# Minibinder design against a Bacillota DUF1805 protein

The target is a DUF1805 domain-containing protein from Bacillota, and the sequence here may represent a single domain of it. Its site spans a largely hydrophobic set of strands, the neighboring loops and a short helical stretch.

Target sequence: MVNIQPIKLRNGYVIGVEVNYPKTKLLSIMAPGVGYIMCGVLNINAMDILHGEREIIAARVTGVKNFSDLLNTEVREVTRKAAEIGIKPGMTGQTALEKMLESGGILNETCKKSG

Starting binder, 94 residues: SFDKETVKDFAEFLKDEGLGKDFKDLLKKAFKNEEKTIEEIMEEYKDEFSVMLLVALKIEAIRGKISPDKTITYTDEELLDFMKALLEELEKES

The predicted pose of the binder on its target:
Amino acid sequence: MVNIQPIKLRNGYVIGVEVNYPKTKLLSIMAPGVGYIMCGVLNINAMDILHGEREIIAARVTGVKNFSDLLNTEVREVTRKAAEIGIKPGMTGQTALEKMLESGGILNETCKKSG
Amino acid sequence: SFDKETVKDFAEFLKDEGLGKDFKDLLKKAFKNEEKTIEEIMEEYKDEFSVMLLVALKIEAIRGKISPDKTITYTDEELLDFMKALLEELEKES
């Protein structure tokens, strides 16, 4: 079963993605057009290959069971591109996502467009 | 929600990134053995399907198709149907 849930952060919204595989749960939150934080079995290097080497911004969190945990738990590994925008191991998932939103994908479109 | 525009746009995205053949071959392999159950396919290809789903959602989000106040649920069958539709689109001459 796939569950897709919008999550409001202070500087925009992100998209929570949960997939319940038979033996594994994927748990990820995406800053659209920018990057992802993720938990579960996803290999961060596979994400780099799949998106090419350009501009993939990702961070991995471990030991979490839901979106709230993912936001509040420290990231463990980050891609090279995530590090280039200031995302570091030890940040919470929420802080990492906020930095992704600041760096440029959607750029606080709700704030600028007065949506 | 699964729709034909998303499948088509995802296929075009993959081709533009030079990944059309790789994903076509991946999906052909995933669905090659018709005796595999949905559960077996989902478990075997969970990493690849997860990444493909994230890319599809990125495409929908960029196009304004994901509402900030709308939760969406797909069944395992709906996810696999999306992946099969993507394969069919990739098999159209690239």

The binder's third helix runs across the site, from target Tyr21, Pro22 and Lys23 to target Pro32 and Gly33. Its second helix meets target Leu50, and a short binder strand pairs with target Val2 and Ile4.

All structures and binding effects are computed with a model, not measured. Each trial mutates the current lead, the best binder so far.

## Along the third helix

Trial 1 changes methionine 52 to glutamate and alanine 61 to arginine. Predicted verdict: a greatly impaired binder. Binder Met52 only grazes target Leu50, while Ala61 rests against target Pro32. The variant cannot be placed reliably. Arginine may be too large for the space alanine occupies, but its effect cannot be separated from the glutamate's.

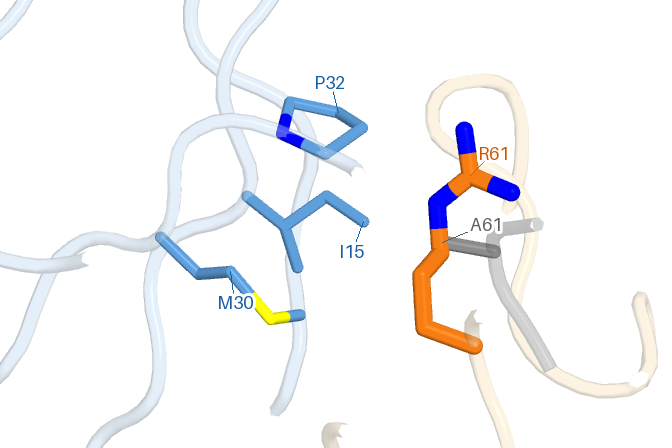
Alanine 61 to arginine near target Ile15, Met30 and Pro32, with the old side chain gray, the new one orange and target residues blue. The close-ups each come from a single predicted structure, whose polar contacts are dashed; the text follows the consensus of the predictions, so the two can differ.

In trial 2, changing glutamate 17 to methionine, lysine 46 to arginine, aspartate 47 to arginine and isoleucine 72 to tyrosine leaves a far weaker predicted binder. Originally, binder Lys46 hydrogen-bonds to target Tyr21 and Thr24, and Ile72 pairs with target Ile4; the other two make little or no contact. The variant's position is uncertain, though larger side chains could crowd either anchor.

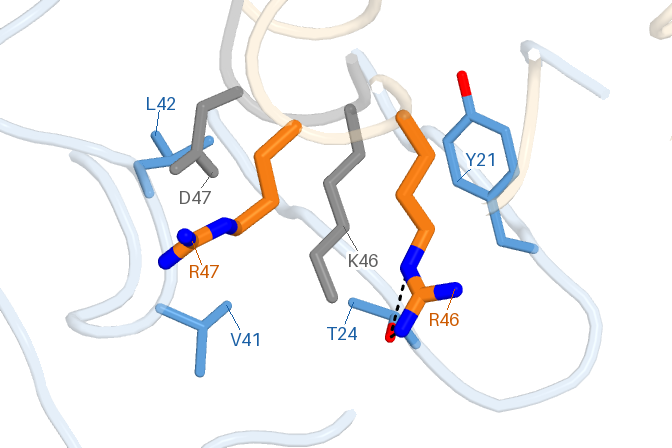
Lysine 46 and aspartate 47 to arginine, with target Tyr21, Thr24, Val41 and Leu42.

Trial 3 changes glutamate 17 to tyrosine, serine 50 to tryptophan, leucine 54 to tryptophan and valine 55 to leucine, which appears to compromise modelled binding severely. In the current lead, Ser50 hydrogen-bonds to target Tyr21, and Leu54 lies against target Val17 and Tyr36. No dependable complex emerges, plausibly because two tryptophans overfill this closely fitted face.

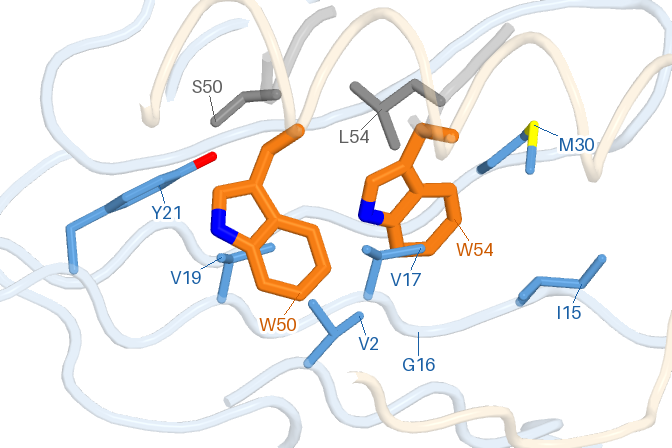
Leucine 54 and serine 50 to tryptophan, overlaid on the earlier pose near target Val17, Val19, Tyr21 and Met30.

## The loops around target Pro22 and Pro32

Trial 4 changes methionine 42 to leucine and lysine 58 to aspartate. Predicted verdict: an improved binder. Binder Leu42 keeps methionine's contact with target Tyr21. Where Lys58 only skimmed the surface, Asp58 sits against target Met30 and hydrogen-bonds to target Tyr36 and the Gly33 backbone, although binder Leu54 loses Tyr36. A short hydrogen-bond acceptor seems to suit this spot, but neither mutation is tested alone. Both are carried forward.

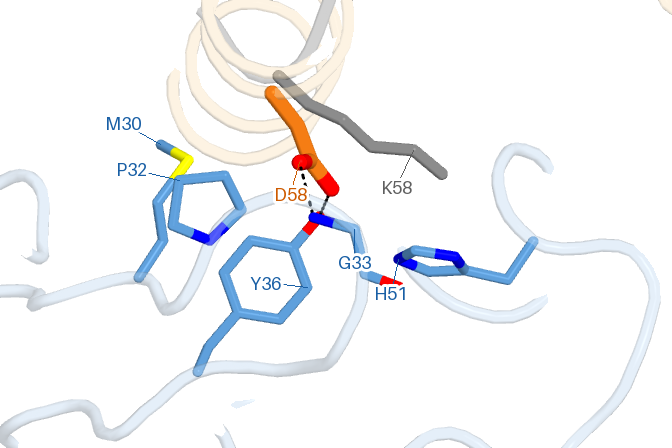
Lysine 58 to aspartate, with target Met30, Pro32, Gly33, Tyr36 and His51.

In trial 5, changing glutamate 43 to glutamine and aspartate 58 to isoleucine leaves the binder much weaker in the prediction. Binder Glu43 touches target Pro22 and bonds to the Lys23 backbone, which glutamine could in principle also do. Isoleucine cannot make Asp58's side-chain hydrogen bonds, so it is the likelier cause, though there is no trustworthy structure to confirm this.

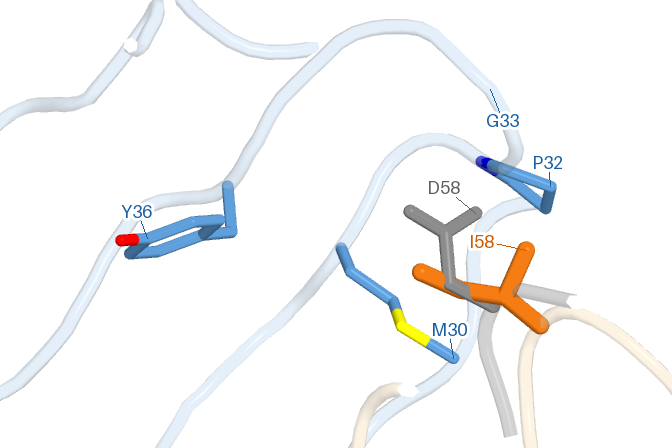
Aspartate 58 to isoleucine, with target Met30, Pro32, Gly33 and Tyr36.

Trial 6 changes glutamate 43 to aspartate and isoleucine 62 to valine, which appears to boost computed binding. Binder Asp43 trades the hydrogen bond to target Lys23's backbone for a salt bridge with its side chain, and position 62 shifts from target Gly33 to Pro32. The charge pairing may help offset two losses: binder Lys46's bond to target Thr24 and Phe23's contact with target Ile49. Both mutations join the current lead.

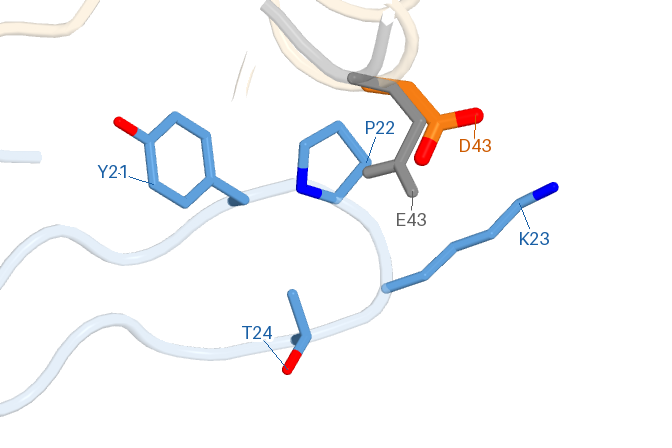
Glutamate 43 to aspartate, with target Tyr21, Pro22, Lys23 and Thr24.

## The central strands and target Leu50

Trial 7 changes serine 50 to valine and valine 55 to glutamate. Predicted verdict: a heavily impaired binder. Binder Val50 touches target Val19, Tyr21, Leu26 and Leu42 but loses serine's hydrogen bonding to Tyr21. Binder positions 55 and 19 leave target Leu50, and positions 42 and 43 leave target Pro22. Extra hydrophobic contact apparently does not compensate.

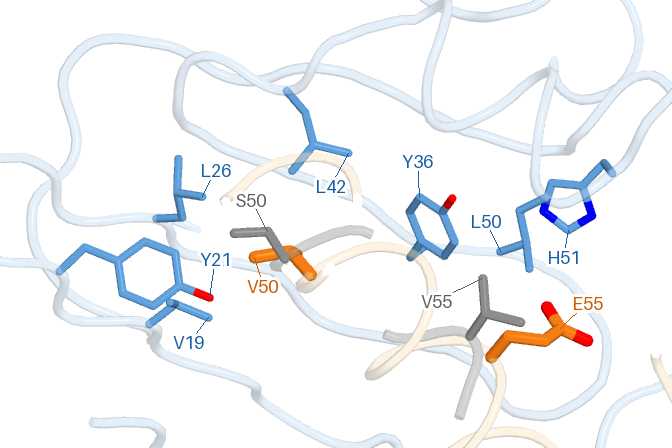
Serine 50 to valine and valine 55 to glutamate, with target Tyr21, Leu26, Leu50 and His51.

In trial 8, changing lysine 46 to tryptophan, leucine 53 to arginine, leucine 54 to histidine and threonine 71 to isoleucine leaves a binder expected to be far weaker. The two leucines cover target Val2, Val17 and Ser28, Lys46 lies along target Tyr21, and Thr71 is peripheral. The model finds no convincing arrangement. Polar groups facing the target's valines are one plausible cause, and bulk at position 46 is another.

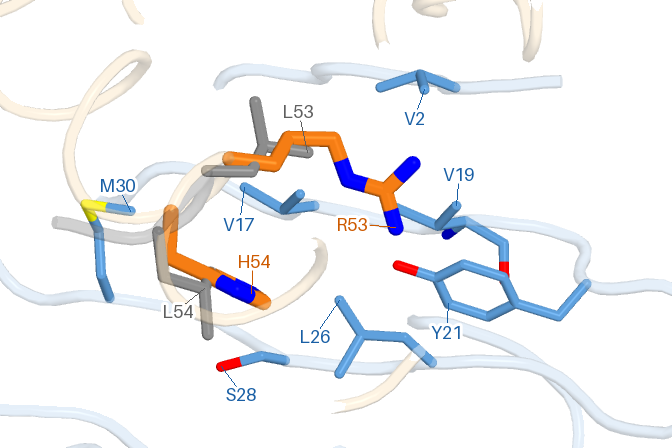
Leucine 54 to histidine and leucine 53 to arginine, overlaid on the earlier pose near target Val2, Val17, Val19 and Ser28.

Trial 9 changes phenylalanine 23 to tryptophan and valine 55 to leucine, which appears to compromise predicted binding. Both original residues touch target Leu50; Trp23 still does, but Leu55 has no stable partner. Binder Asp58 also loses its bond to target Tyr36. The larger side chains may disturb the fit around Leu50, though their individual effects are unresolved.

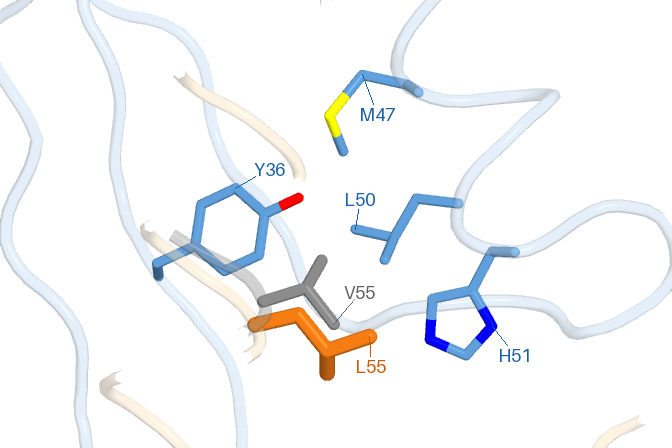
Valine 55 to leucine, with target Tyr36, Met47, Leu50 and His51.

Trial 10 changes phenylalanine 23 to leucine and glutamate 39 to asparagine. Predicted verdict: a roughly equivalent binder. Binder Leu23 keeps the contact with target Leu50, and Asn39 the one with target Pro22. This suggests that neither the aromatic ring nor the negative charge is essential. The current lead is unchanged.

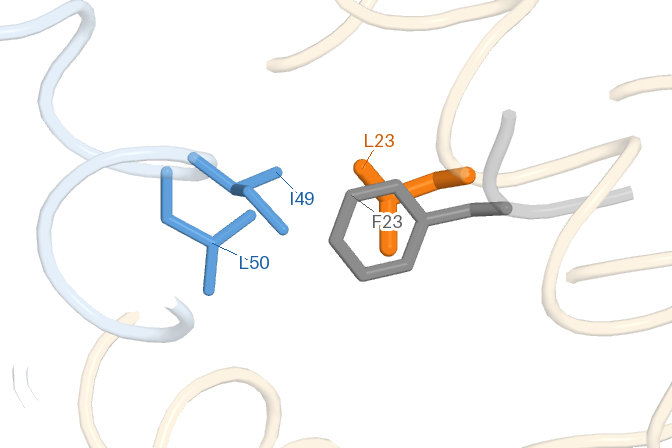
Phenylalanine 23 to leucine, with target Ile49 and Leu50.

In trial 11, changing leucine 14 to tyrosine, glutamate 39 to phenylalanine, leucine 53 to tyrosine and leucine 54 to tryptophan leaves a much weaker modelled binder. Binder Tyr53 adds contact with target Val19, but Trp54 exchanges target Val17 and Ser28 for Tyr36. The salt bridge to target Lys23 disappears, as does binder Ser50's contact with target Leu26. The rings may keep the helix from seating closely.

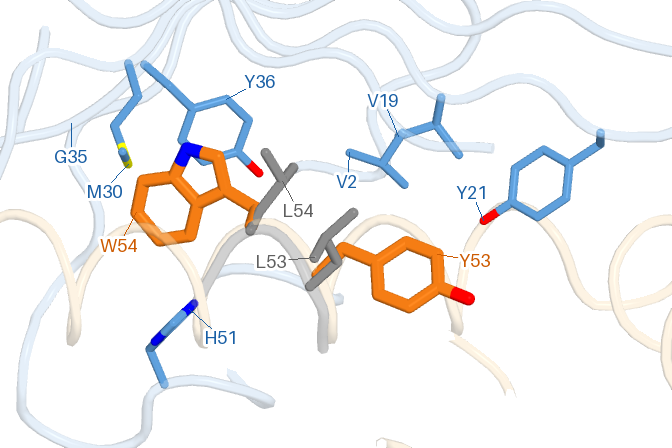
Leucine 54 to tryptophan and leucine 53 to tyrosine, with target Val2, Val19, Met30 and Tyr36.

Trial 12 changes leucine 42 to isoleucine and methionine 52 to threonine, which appears to compromise computed binding sharply. Binder Ile42 keeps target Tyr21 but loses Pro22, position 52 loses its faint touch on target Leu50, and Ser50 leaves target Leu26. These small shifts hardly explain so large a drop. Both new residues branch at the beta carbon, which may strain the helix.

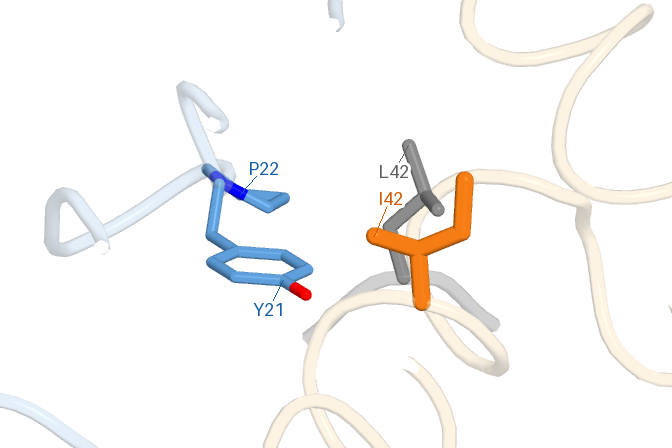
Leucine 42 to isoleucine, with target Tyr21 and Pro22.

Trial 13 changes serine 50 to glutamate and alanine 61 to proline. Predicted verdict: a severely impaired binder. The small original residues fit against target Tyr21, Leu26 and Pro32, whereas the variant has no reliable placement. Glutamate may bury a charge in a tight space, and proline may distort the helix.

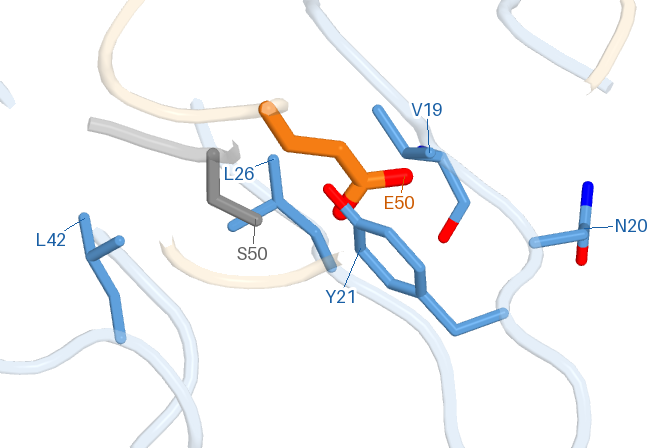
Serine 50 to glutamate, overlaid on the earlier pose near target Val19, Tyr21, Leu26 and Leu42.

In trial 14, changing valine 55 to glutamate and threonine 71 to serine leaves a binder predicted to be about equally good. Binder Glu55 retains target Leu50 and hydrogen-bonds to target His51, while Ser71 stays peripheral. Binder Asp58 loses its bond to target Tyr36, so that loss need not be costly. Tolerance of glutamate here points to valine 50 as the likelier problem in trial 7. Neither mutation is kept.

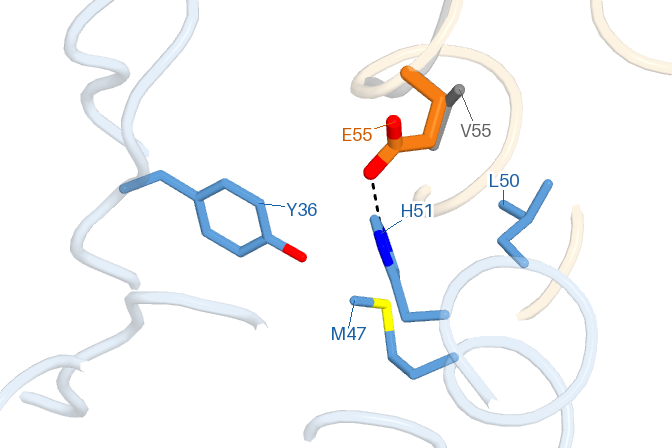
Valine 55 to glutamate, with target Tyr36, Met47, Leu50 and His51.

## The target helix and adjoining surface

Trial 15 changes phenylalanine 13 to tyrosine, aspartate 22 to lysine, aspartate 47 to isoleucine and aspartate 69 to phenylalanine, which appears to boost predicted binding. Binder position 22, previously without a steady partner, now hydrogen-bonds to the backbone of target Ile49. The other three touch only lightly, as before, though isoleucine plausibly suits nearby target Val41, Leu42 and Ile49 better than an acid.

Elsewhere, binder Phe10 gains target Leu50, and binder Phe23 and Val51 gain target Ile49. Binder Leu42, Leu53 and Thr73 lose target Pro22, Val2 and Met1, respectively. A closer fit around the target helix may explain the result, but no single mutation can be credited. All four are carried forward.

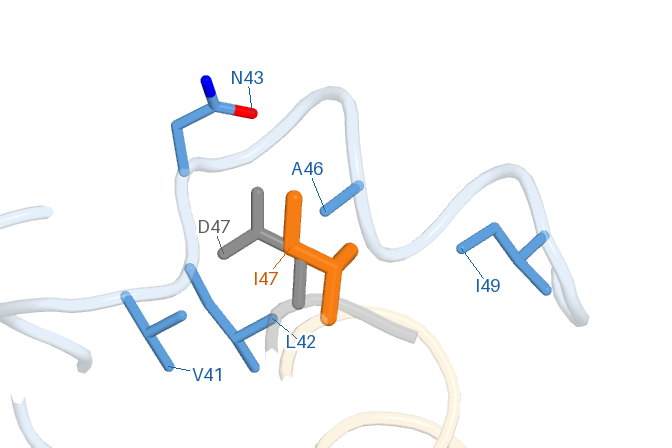
Aspartate 47 to isoleucine, with target Val41, Leu42, Asn43, Ala46 and Ile49.

Trial 16 changes lysine 46 to isoleucine and leucine 57 to methionine. Predicted verdict: a greatly impaired binder. Binder Ile46 exchanges target Thr24 and Val41 for Val19 and Leu26, while Met57 keeps target Ile4 but loses Val17. Binder positions 46 and 50 stop hydrogen-bonding to target Tyr21, and the salt bridge to target Lys23 breaks. As in trial 7, new hydrophobic contacts seem a poor substitute for these polar ones.

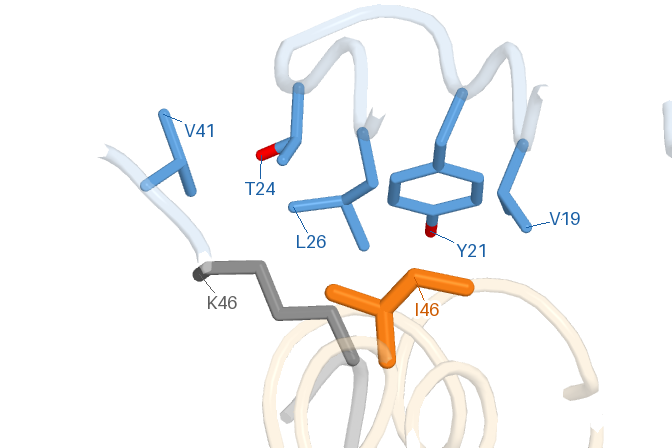
Lysine 46 to isoleucine, with target Val19, Tyr21, Thr24, Leu26 and Val41.

In trial 17, changing isoleucine 47 to histidine and aspartate 58 to valine leaves a far weaker predicted binder. Binder position 47 remains in loose contact. Binder Val58 merely brushes target Met30 and bonds to neither Gly33 nor Tyr36, while binder Phe10 and Val51 lose target Leu50 and Ile49, respectively. Together with trial 5, this suggests that position 58 needs a hydrogen-bond acceptor.

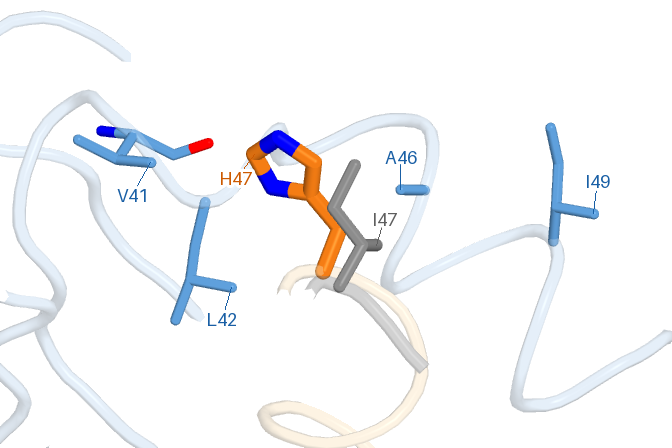
Isoleucine 47 to histidine, with target Val41, Leu42, Ala46 and Ile49.

Trial 18 changes serine 50 to proline and aspartate 58 to isoleucine, which appears to compromise modelled binding drastically. The mutations remove the side chains that hydrogen-bond to target Tyr21, Gly33 and Tyr36, and proline may also kink the helix. The modelled complex is too uncertain to show which matters more.

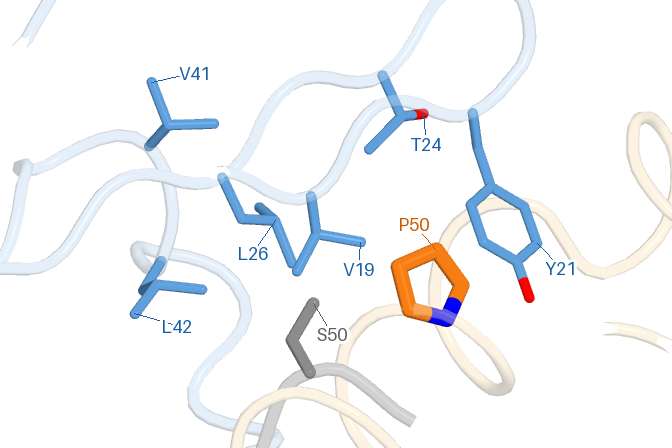
Serine 50 to proline, with target Val19, Tyr21, Leu26 and Leu42.

## The whole interface

The best design comes from trial 15 and includes the mutations of trials 4 and 6. It is predicted to bind far better than the starting design, with a confidently modelled interface.

Final binder: SFDKETVKDFAEYLKDEGLGKKFKDLLKKAFKNEEKTIEEILDEYKIEFSVMLLVALDIEAVRGKISPFKTITYTDEELLDFMKALLEELEKES

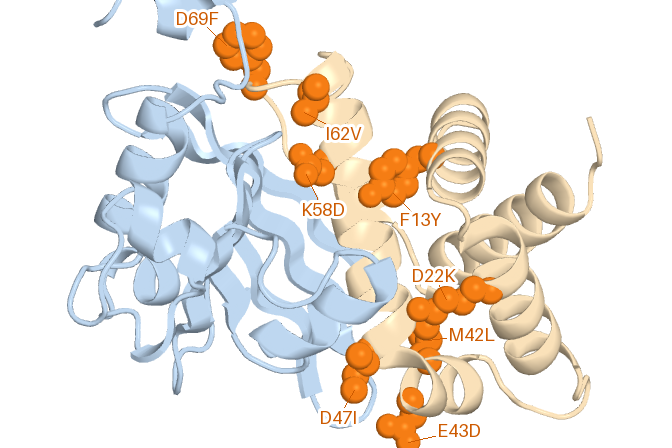
The final complex, with the target pale blue, the binder pale orange and side chains that differ from the start as orange spheres.

The predictions favor a closely seated helix with polar anchors, although paired and grouped mutations make each assignment an inference. Binder Asp43 pairs with target Lys23, Lys46 and the small Ser50 hold target Tyr21, and Asp58 accepts hydrogen bonds from target Gly33 and Tyr36.

Around these anchors, they favor modest hydrophobic side chains: binder Leu54 and Leu57 on the target strands, Leu42 on target Tyr21, Val51 on the target helix, and Ala61 and Val62 on target Pro32. Binder Phe10, Leu19 and Phe23 surround target Leu50, Lys22 bonds to the neighboring target backbone, and Ile72 and Tyr74 maintain the strand pairing. Binder positions 23, 39, 55 and 71 tolerate some substitutions.

The predictions disfavor designs that replace binder Ser50 or Lys46, make position 58 hydrophobic, put rings at position 54, or introduce proline into the third helix. Added hydrophobic contact is favored only when the polar anchors stay in place.